Minibinder design against a Streptomyces RidA family protein

The target is a RidA family protein from an unclassified Streptomyces, and the sequence used may be one domain of it. The site is a largely helical surface with adjoining loops, mixing polar and hydrophobic side chains.

Target sequence: MTVEISRINPEQLHPTPGYHHITVVEAGRTAYLAGQCPLDPSGTLVGPGDLDAQIDQVAGNALVALHAVGAGPAQVVRSVIYVVSDDPPVLGAAWRRLTGSVIGPAFSTASTLLGVAALGFSGQLVEVDLTVALPA

Starting minibinder, 65 residues: GVDWSYYYAFLQNGNIAEKSRKSHLPLFLQIAKKEGDEEAFEELKKIAEELGEEYREIVKEVISQ

The two are predicted to dock like this:
Amino acid sequence: MTVEISRINPEQLHPTPGYHHITVVEAGRTAYLAGQCPLDPSGTLVGPGDLDAQIDQVAGNALVALHAVGAGPAQVVRSVIYVVSDDPPVLGAAWRRLTGSVIGPAFSTASTLLGVAALGFSGQLVEVDLTVALPA
Amino acid sequence: GVDWSYYYAFLQNGNIAEKSRKSHLPLFLQIAKKEGDEEAFEELKKIAEELGEEYREIVKEVISQ
């Protein structure tokens, strides 16, 4: 049984680089994942000073979280990407690495990309917050 | 149903950081083992053997647990 998800880009709004302006979810259950951080299971940061390694760690951690609710990346209906940077090219590179990853479908939905001053764990450069649609 | 193909693709992606690949292989193996998914476990082992000696050692460690 699948949940019905519609992704809409009104022609009056700017073209998007892979995400959609609007995601509509029909009735079903919703899973709110905690922001996924680039930690290993012992809580140790993977890739200190290395944004790409941290992105990869977050992508794998996101797969584990999705697995726990019986979902895959295509069932993600909202995503927020936080990157510790004030440099738009760095944000763009993070976006491209995430959209090109195995969880890339998670970013075809309603998505927000933010540069922030800091994240919660020491040395953390990236965090990804996902909302998932599940069948009833 | 979990689609294990995402897990295989993650591990086989030549562009991901080695630290992340090494961090996740034991987790994926442990998940497959806990769920009794013998097919996924054997495929993860096969992928680890193709990746090299360091990854084969990770498989041995998980099996010994």
């Amino acid at each position: 049984m699948t949940v019905e998800i519609s992704r809409i880009n009104p022609e009056q709004l700017h073209p998007t680089p892979g995400y959609h302006h609007i995601t509509v979810v029909e009735a079903g259950r919703t899973a709110y994942l905690a922001g996924q951080c680039p930690l290993d299971p012992s809580g140790t940061l993977v890739g200190p000073g290395d944004l790409d390694a941290q992105i990869d760690q977050v992508a794998g951690n996101a797969l584990v979280a999705l697995h726990a609710v019986g979902a895959g990346p295509a069932q993600v209906v909202r995503s927020v990407i936080y990157v510790v940077s004030d440099d738009p090219p760095v944000l763009g590179a993070a976006w491209r690495r995430l959209t090109g990853s195995v969880i890339g479908p998670a970013f075809s939905t309603a998505s927000t990309l933010l540069g922030v001053a800091a994240l919660g764990f020491s040395g953390q450069l990236v965090e990804v917050d996902l909302t998932v649609a599940l069948p009833a | 149903g979990v689609d294990w193909s995402y897990y295989y693709a993650f591990l086989q992606n030549g562009n991901i950081a080695e630290k992340s690949r090494k961090s996740h292989l034991p987790l994926f193996l442990q998940i497959a083992k806990k769920e009794g998914d013998e097919e996924a476990f054997e495929e993860l082992k096969k992928i680890a053997e193709e990746l090299g000696e360091e990854y084969r050692e990770i498989v041995k460690e998980v099996i010994s647990q």

The site centers on the target helix running through D56, Q57, G60, N61, L63, V64 and H67, with P41, R97 and V102 nearby. The binder meets it with its first two helices and neighboring loops. All structures and outcomes here come from computed models of the complex and their scoring, not from measurement. Each trial is compared with the parent sequence, meaning the best design up to that point.

Trial 1. With A17->V and S23->V, computed binding is about unchanged. In the binder's loop, V17 keeps the backbone hydrogen bond to target D56 and adds packing there. On helix 2, V23 trades a hydrogen bond to target Q57 for packing against D40 and Q57, possibly an even exchange. Neither swap is kept.

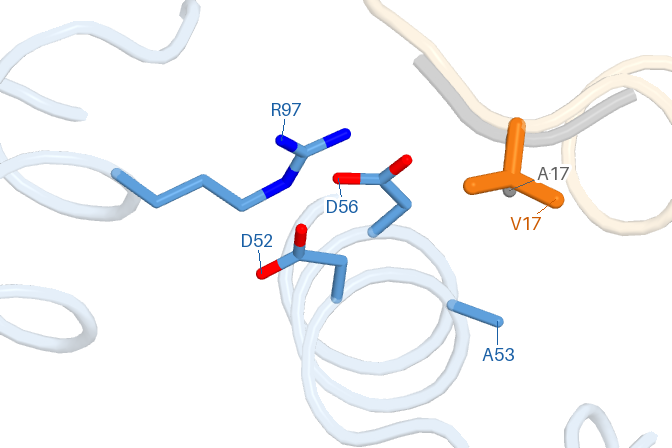
A17->V near target A53, D56 and R97, with the old side chain gray, the new one orange and target residues blue. Each close-up shows one of several predicted models, with close polar atoms joined by dashes; a bond that most other predictions lack is treated as absent in the text.

Trial 2. W4->S with H24->D makes computed binding go down sharply. In the parent sequence, W4 rests on target H67, while H24 lies against target Q57 and G60 and hydrogen-bonds to N61. The variant has no reliable placement. Losing both rings, or adding negative charge near target D56, could be responsible. Both swaps are dropped.

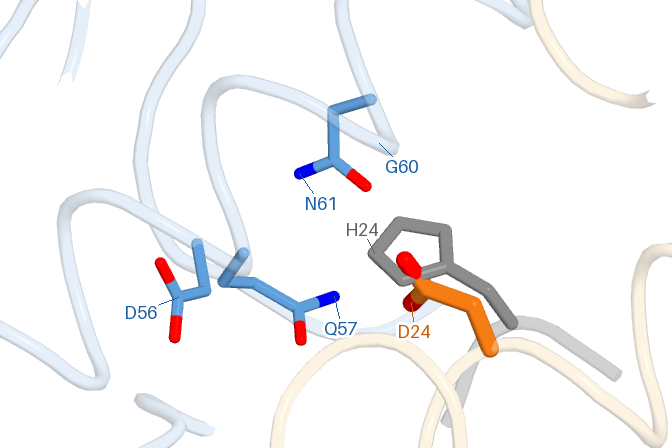
H24->D, with the variant laid onto the parent sequence's pose, among target D56, Q57, G60 and N61.

Trial 3. The pair I16->P and E35->N underperforms in silico and is discarded. Binder I16 had packed against target D56, and E35 had hydrogen-bonded to target H67; the new binding geometry is uncertain. Proline may distort the loop, and the shorter, neutral asparagine may be a poorer partner for the histidine.

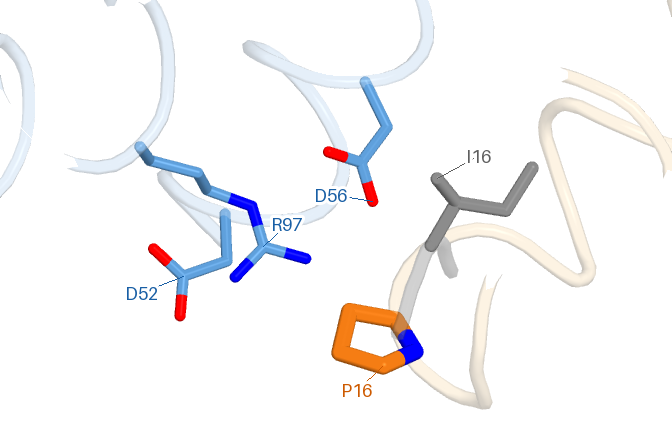
I16->P beside target D52, D56 and R97.

Trial 4. For Y7->T with I16->D, the predicted effect is negative, and the parent sequence stays. Threonine removes a helix 1 ring that packed against and hydrogen-bonded to target L63 and H67. Aspartate brings a like charge toward target D56. Either could hurt, but the model settles on no dependable arrangement.

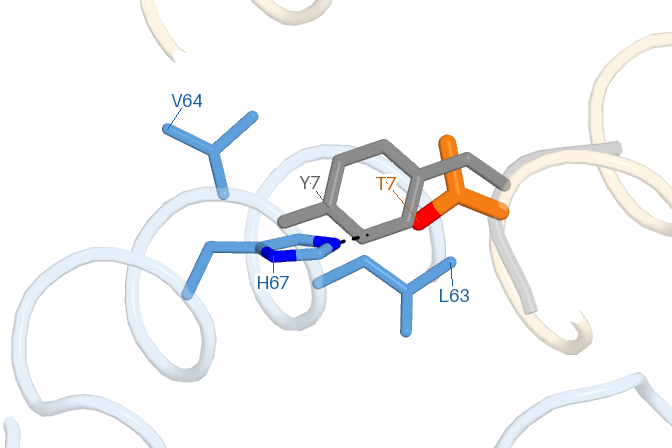
Y7->T facing target L63, V64 and H67.

Trial 5. With Y6->F and L27->F, the design is expected to be a much weaker binder and is set aside. Binder Y6 had touched target L63 and P73, and L27 had touched target P41. A rigid ring might fit poorly at position 27, but the new contacts are too uncertain to explain the loss.

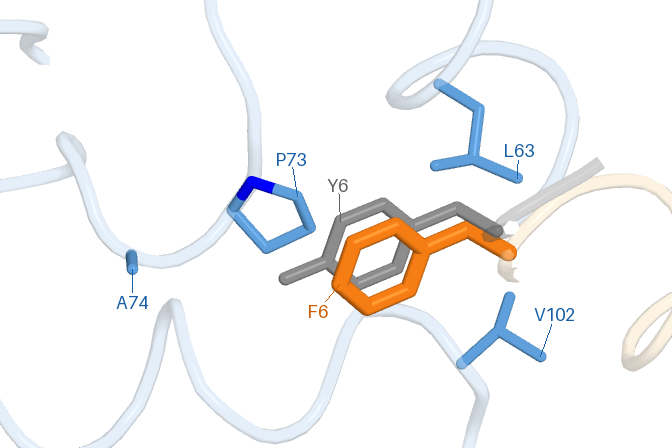
Y6->F near target L63, P73 and V102.

Trial 6. I16->L makes computed binding go up. Leucine packs against target D56 as isoleucine did, while binder Y6 gains contact with target V102 and binder A17 with target D56. Moving the side chain's branch away from the backbone may let the loop settle more closely. L16 enters the parent sequence.

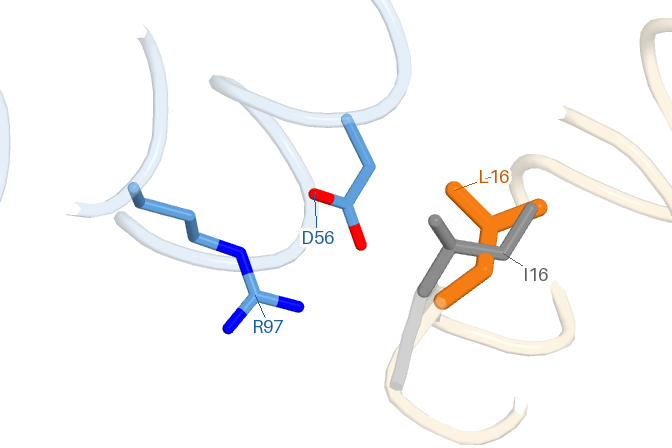
I16->L beside target D56 and R97.

Trial 7. S20->A is superior by the score and is carried forward. This helix 2 position gives up hydrogen bonds to the backbone of target D56 and Q57 but still packs against D56. Alanine favors helices and has no hydroxyl to strip of water, which may outweigh the lost bonds.

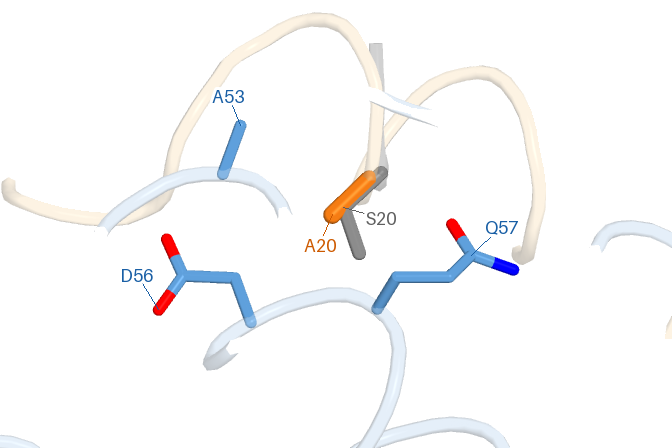
S20->A facing target A53, D56 and Q57.

Trial 8. A9->M with F10->W is inferior by the score, so neither is kept. On helix 1, M9 makes fuller contact with target V102, and W10 adds target D56 to the surface phenylalanine covered. Binder H24 also gains a hydrogen bond to the backbone of target Q57. These gains do not explain the decline, though crowding is possible.

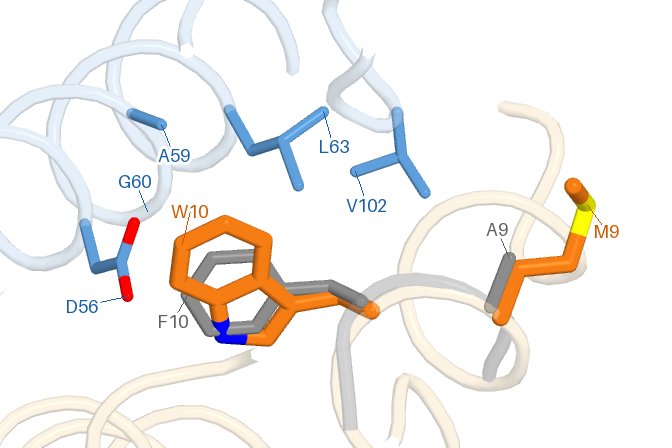
F10->W and A9->M near target D56, A59, G60, L63 and V102.

Trial 9. K45->M leaves computed binding essentially level. Neither side chain at this helix 3 position makes lasting contact with the target, which probably explains why removing the charge matters little. The parent sequence retains lysine.

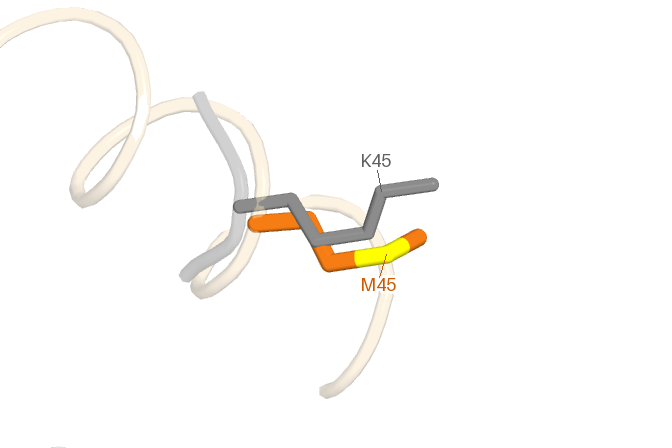
K45->M, with no target residue close enough to be drawn.

Trial 10. F10->Y with L27->I outperforms the parent sequence in silico, and both swaps are adopted. Y10 still covers target A59, G60, L63 and V102, and adds a hydrogen bond to the backbone of D56. I27 stays against target P41, while binder V2 loses contact with target G70. The new hydroxyl is a plausible contributor, but its effect is not separated from that of I27.

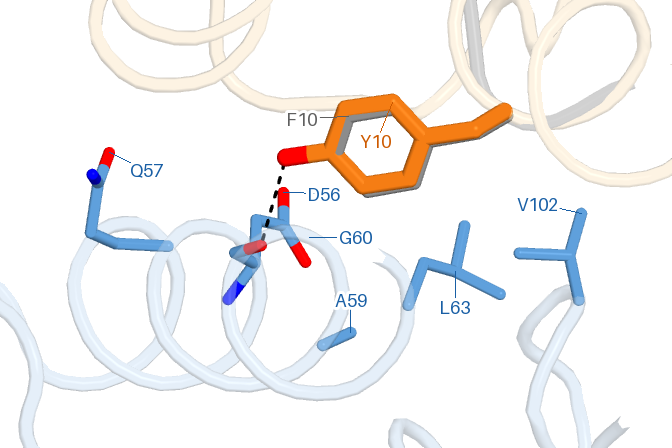
F10->Y among target D56, A59, G60, L63 and V102.

Trial 11. Y10->W with L16->A has a strongly negative predicted effect and is rejected. Tryptophan loses the hydrogen bond to target D56 and the packing against A59, and alanine only grazes target D56 and R97. Binder V2 regains target G70, apparently to little benefit. Both trials with W10 fare poorly, suggesting that the ring is too large, though each includes another swap.

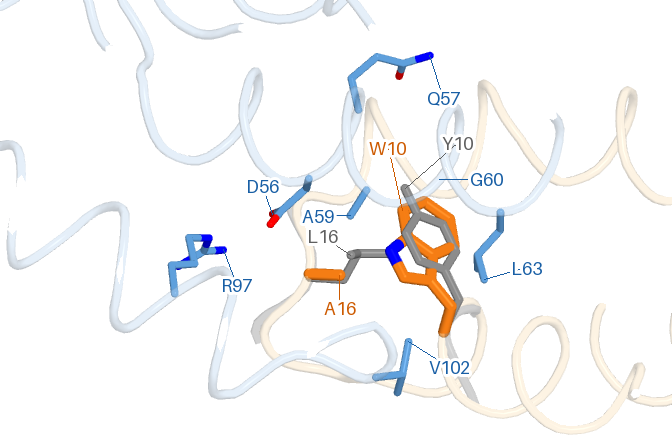
Y10->W and L16->A near target D56, A59, L63, R97 and V102.

Trial 12. After I31->F and E35->Y, computed binding goes down steeply. On helix 2, F31 still meets target V64 and H67, but Y35 loses the hydrogen bond to H67 and hardly reaches it. Binder F28 also loses its packing against target V64, so the added rings may disturb the helix's fit. The parent sequence stands.

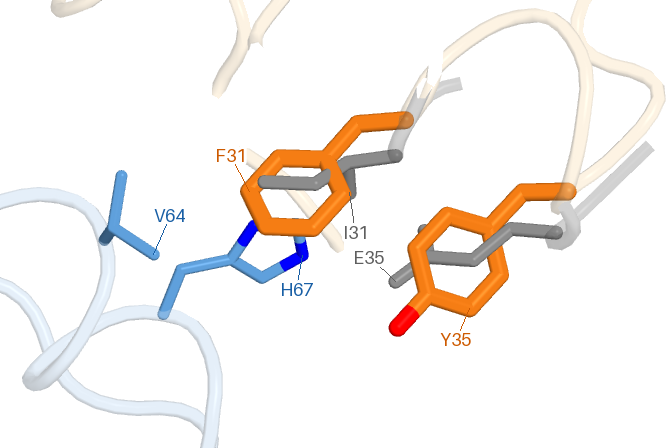
I31->F and E35->Y beside target V64 and H67.

Trial 13. H24->Y is far inferior by the score and is not kept. Histidine had fitted against target Q57 and G60 while hydrogen-bonding to both the backbone and side chain of N61. The variant cannot be placed with confidence. Tyrosine is probably too long for this space, and it lacks histidine's ring nitrogens.

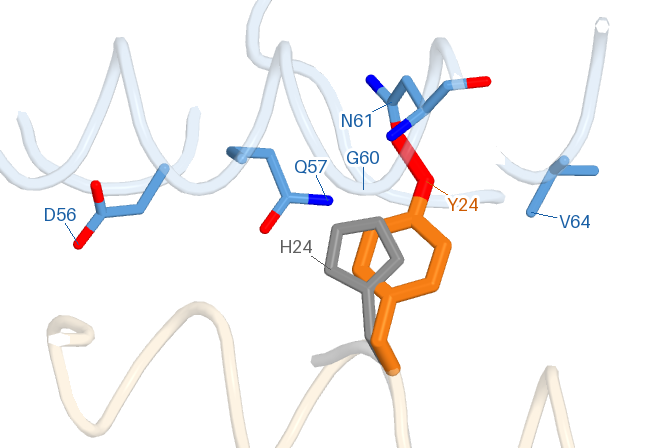
H24->Y among target Q57, G60, N61 and V64.

Trial 14. With Y6->D and Y7->F, the design is expected to be a stronger binder and becomes the parent sequence. D6 keeps contact with target L63 but loses P73. F7 packs against target L63 and H67 without tyrosine's hydrogen bonds, suggesting that the ring is sufficient. The contacts alone do not account for the gain.

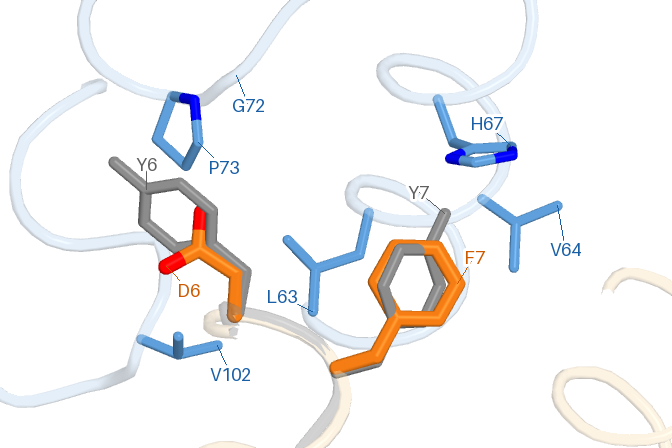
Y7->F and Y6->D near target L63, H67, P73 and V102.

Trial 15. The predicted effect of V2->R with W4->F is positive, and both are carried forward. In the N-terminal loop, R2 replaces packing against target H67 with a hydrogen bond to its backbone. F4 stays against H67, and binder F7 gains target V64. Arginine may suit the backbone carbonyls at the end of the target helix, or the smaller ring may let helix 1 sit closer.

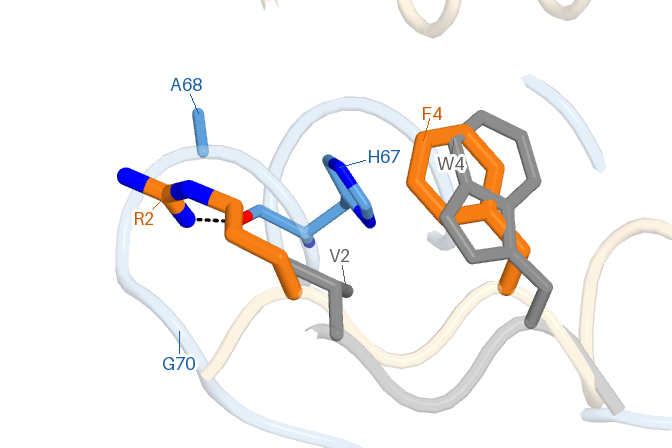
V2->R and W4->F beside target H67, A68 and G70.

Trial 16. D3->E with F4->S underperforms in silico and is dropped. The longer E3 reaches target G70, but S4 scarcely meets target H67, and binder F7 loses target V64. A small polar residue at position 4 may support this end of the interface poorly, although E3 could also contribute.

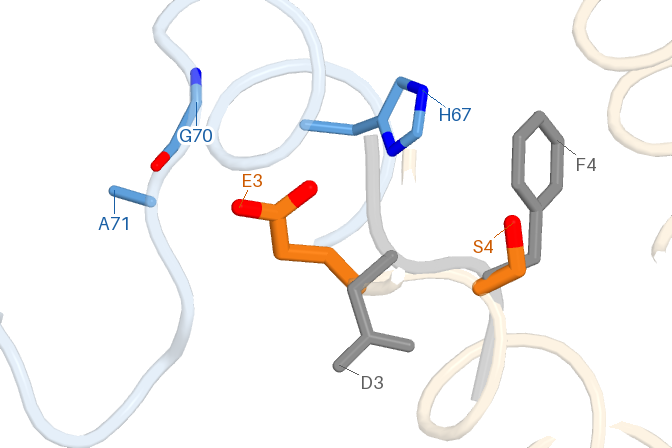
D3->E and F4->S near target H67, G70 and A71.

Trial 17. G1->K with F4->V is about equal by the score, and the parent sequence is retained. K1 finds no stable partner, V4 only brushes target H67, and binder F7 again loses target V64, while binder R2 gains target G70. Similar losses occur in trial 16, so they seem insufficient to explain that decline.

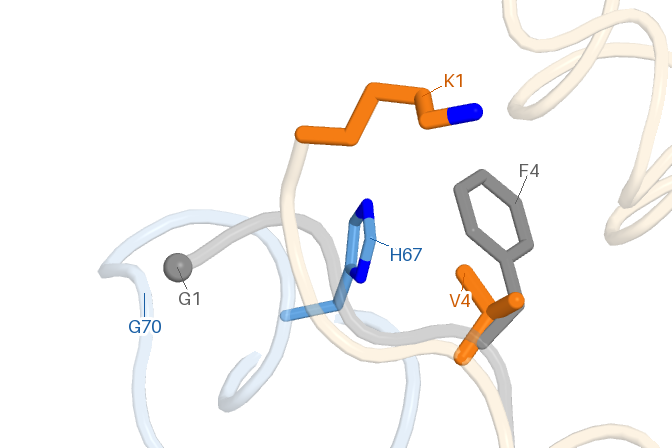
F4->V and G1->K beside target H67 and G70.

Trial 18. With R2->L and E35->D, computed binding goes down, and neither swap is kept. L2 packs against target H67 but cannot make arginine's hydrogen bond. D35 keeps glutamate's charge yet hardly contacts H67, presumably because it is one carbon shorter. Either lost hydrogen bond could matter.

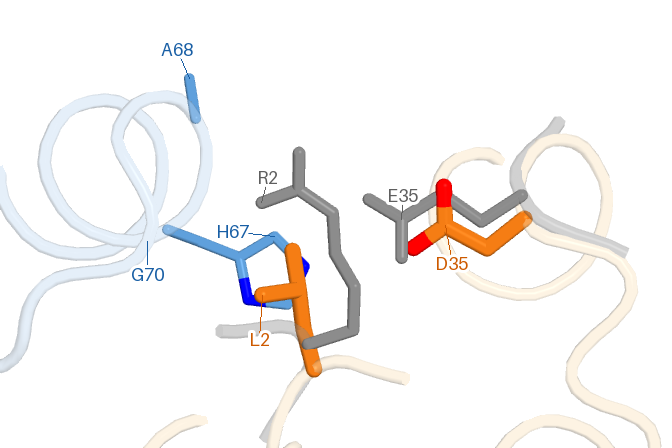
R2->L and E35->D near target H67, A68 and G70.

The best design overall comes from trial 15. It carries V2->R, W4->F, Y6->D, Y7->F, F10->Y, I16->L, S20->A and L27->I. It is far superior to the start by the score, and its interface is predicted with confidence.

Final sequence: GRDFSDFYAYLQNGNLAEKARKSHLPIFLQIAKKEGDEEAFEELKKIAEELGEEYREIVKEVISQ

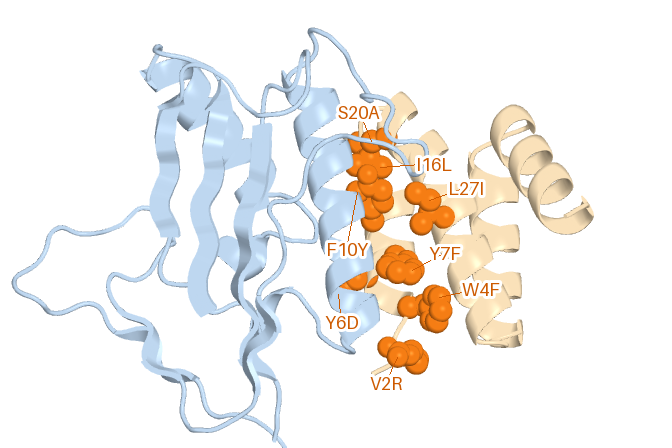
The final complex, with the target pale blue, the binder pale orange and side chains that differ from the start as orange spheres.

Against this target, the predictions favor a close fit along the helix from D56 to H67. At its center, they favor binder H24, which hydrogen-bonds to target N61. Beside target D56, they favor leucine at binder position 16 and a small alanine at 20. These preferences rest on single swaps and are the best supported. In the models, the binder's loop also holds target R97 and D56 through the backbone of N15 and A17.

Paired swaps give less certain guidance. The predictions favor single aromatic rings over target L63, with phenylalanine at binder position 7 and a hydrogen-bonding tyrosine at 10. They also favor aliphatic side chains at 27 and 31, against target P41 and V64 respectively. Around target H67, the preferred design uses long hydrogen-bonding side chains, R2 and E35, and a hydrophobic residue at 4.

The predictions argue against tyrosine at binder position 24. More tentatively, they disfavor aspartate there, tryptophan at 10, serine at 4, added rings at 27, 31 or 35, shorter side chains at 35, and proline, aspartate or alanine at 16. Extra contacts and hydrogen bonds do not reliably raise computed binding, so the size and fit of each side chain deserve as much attention.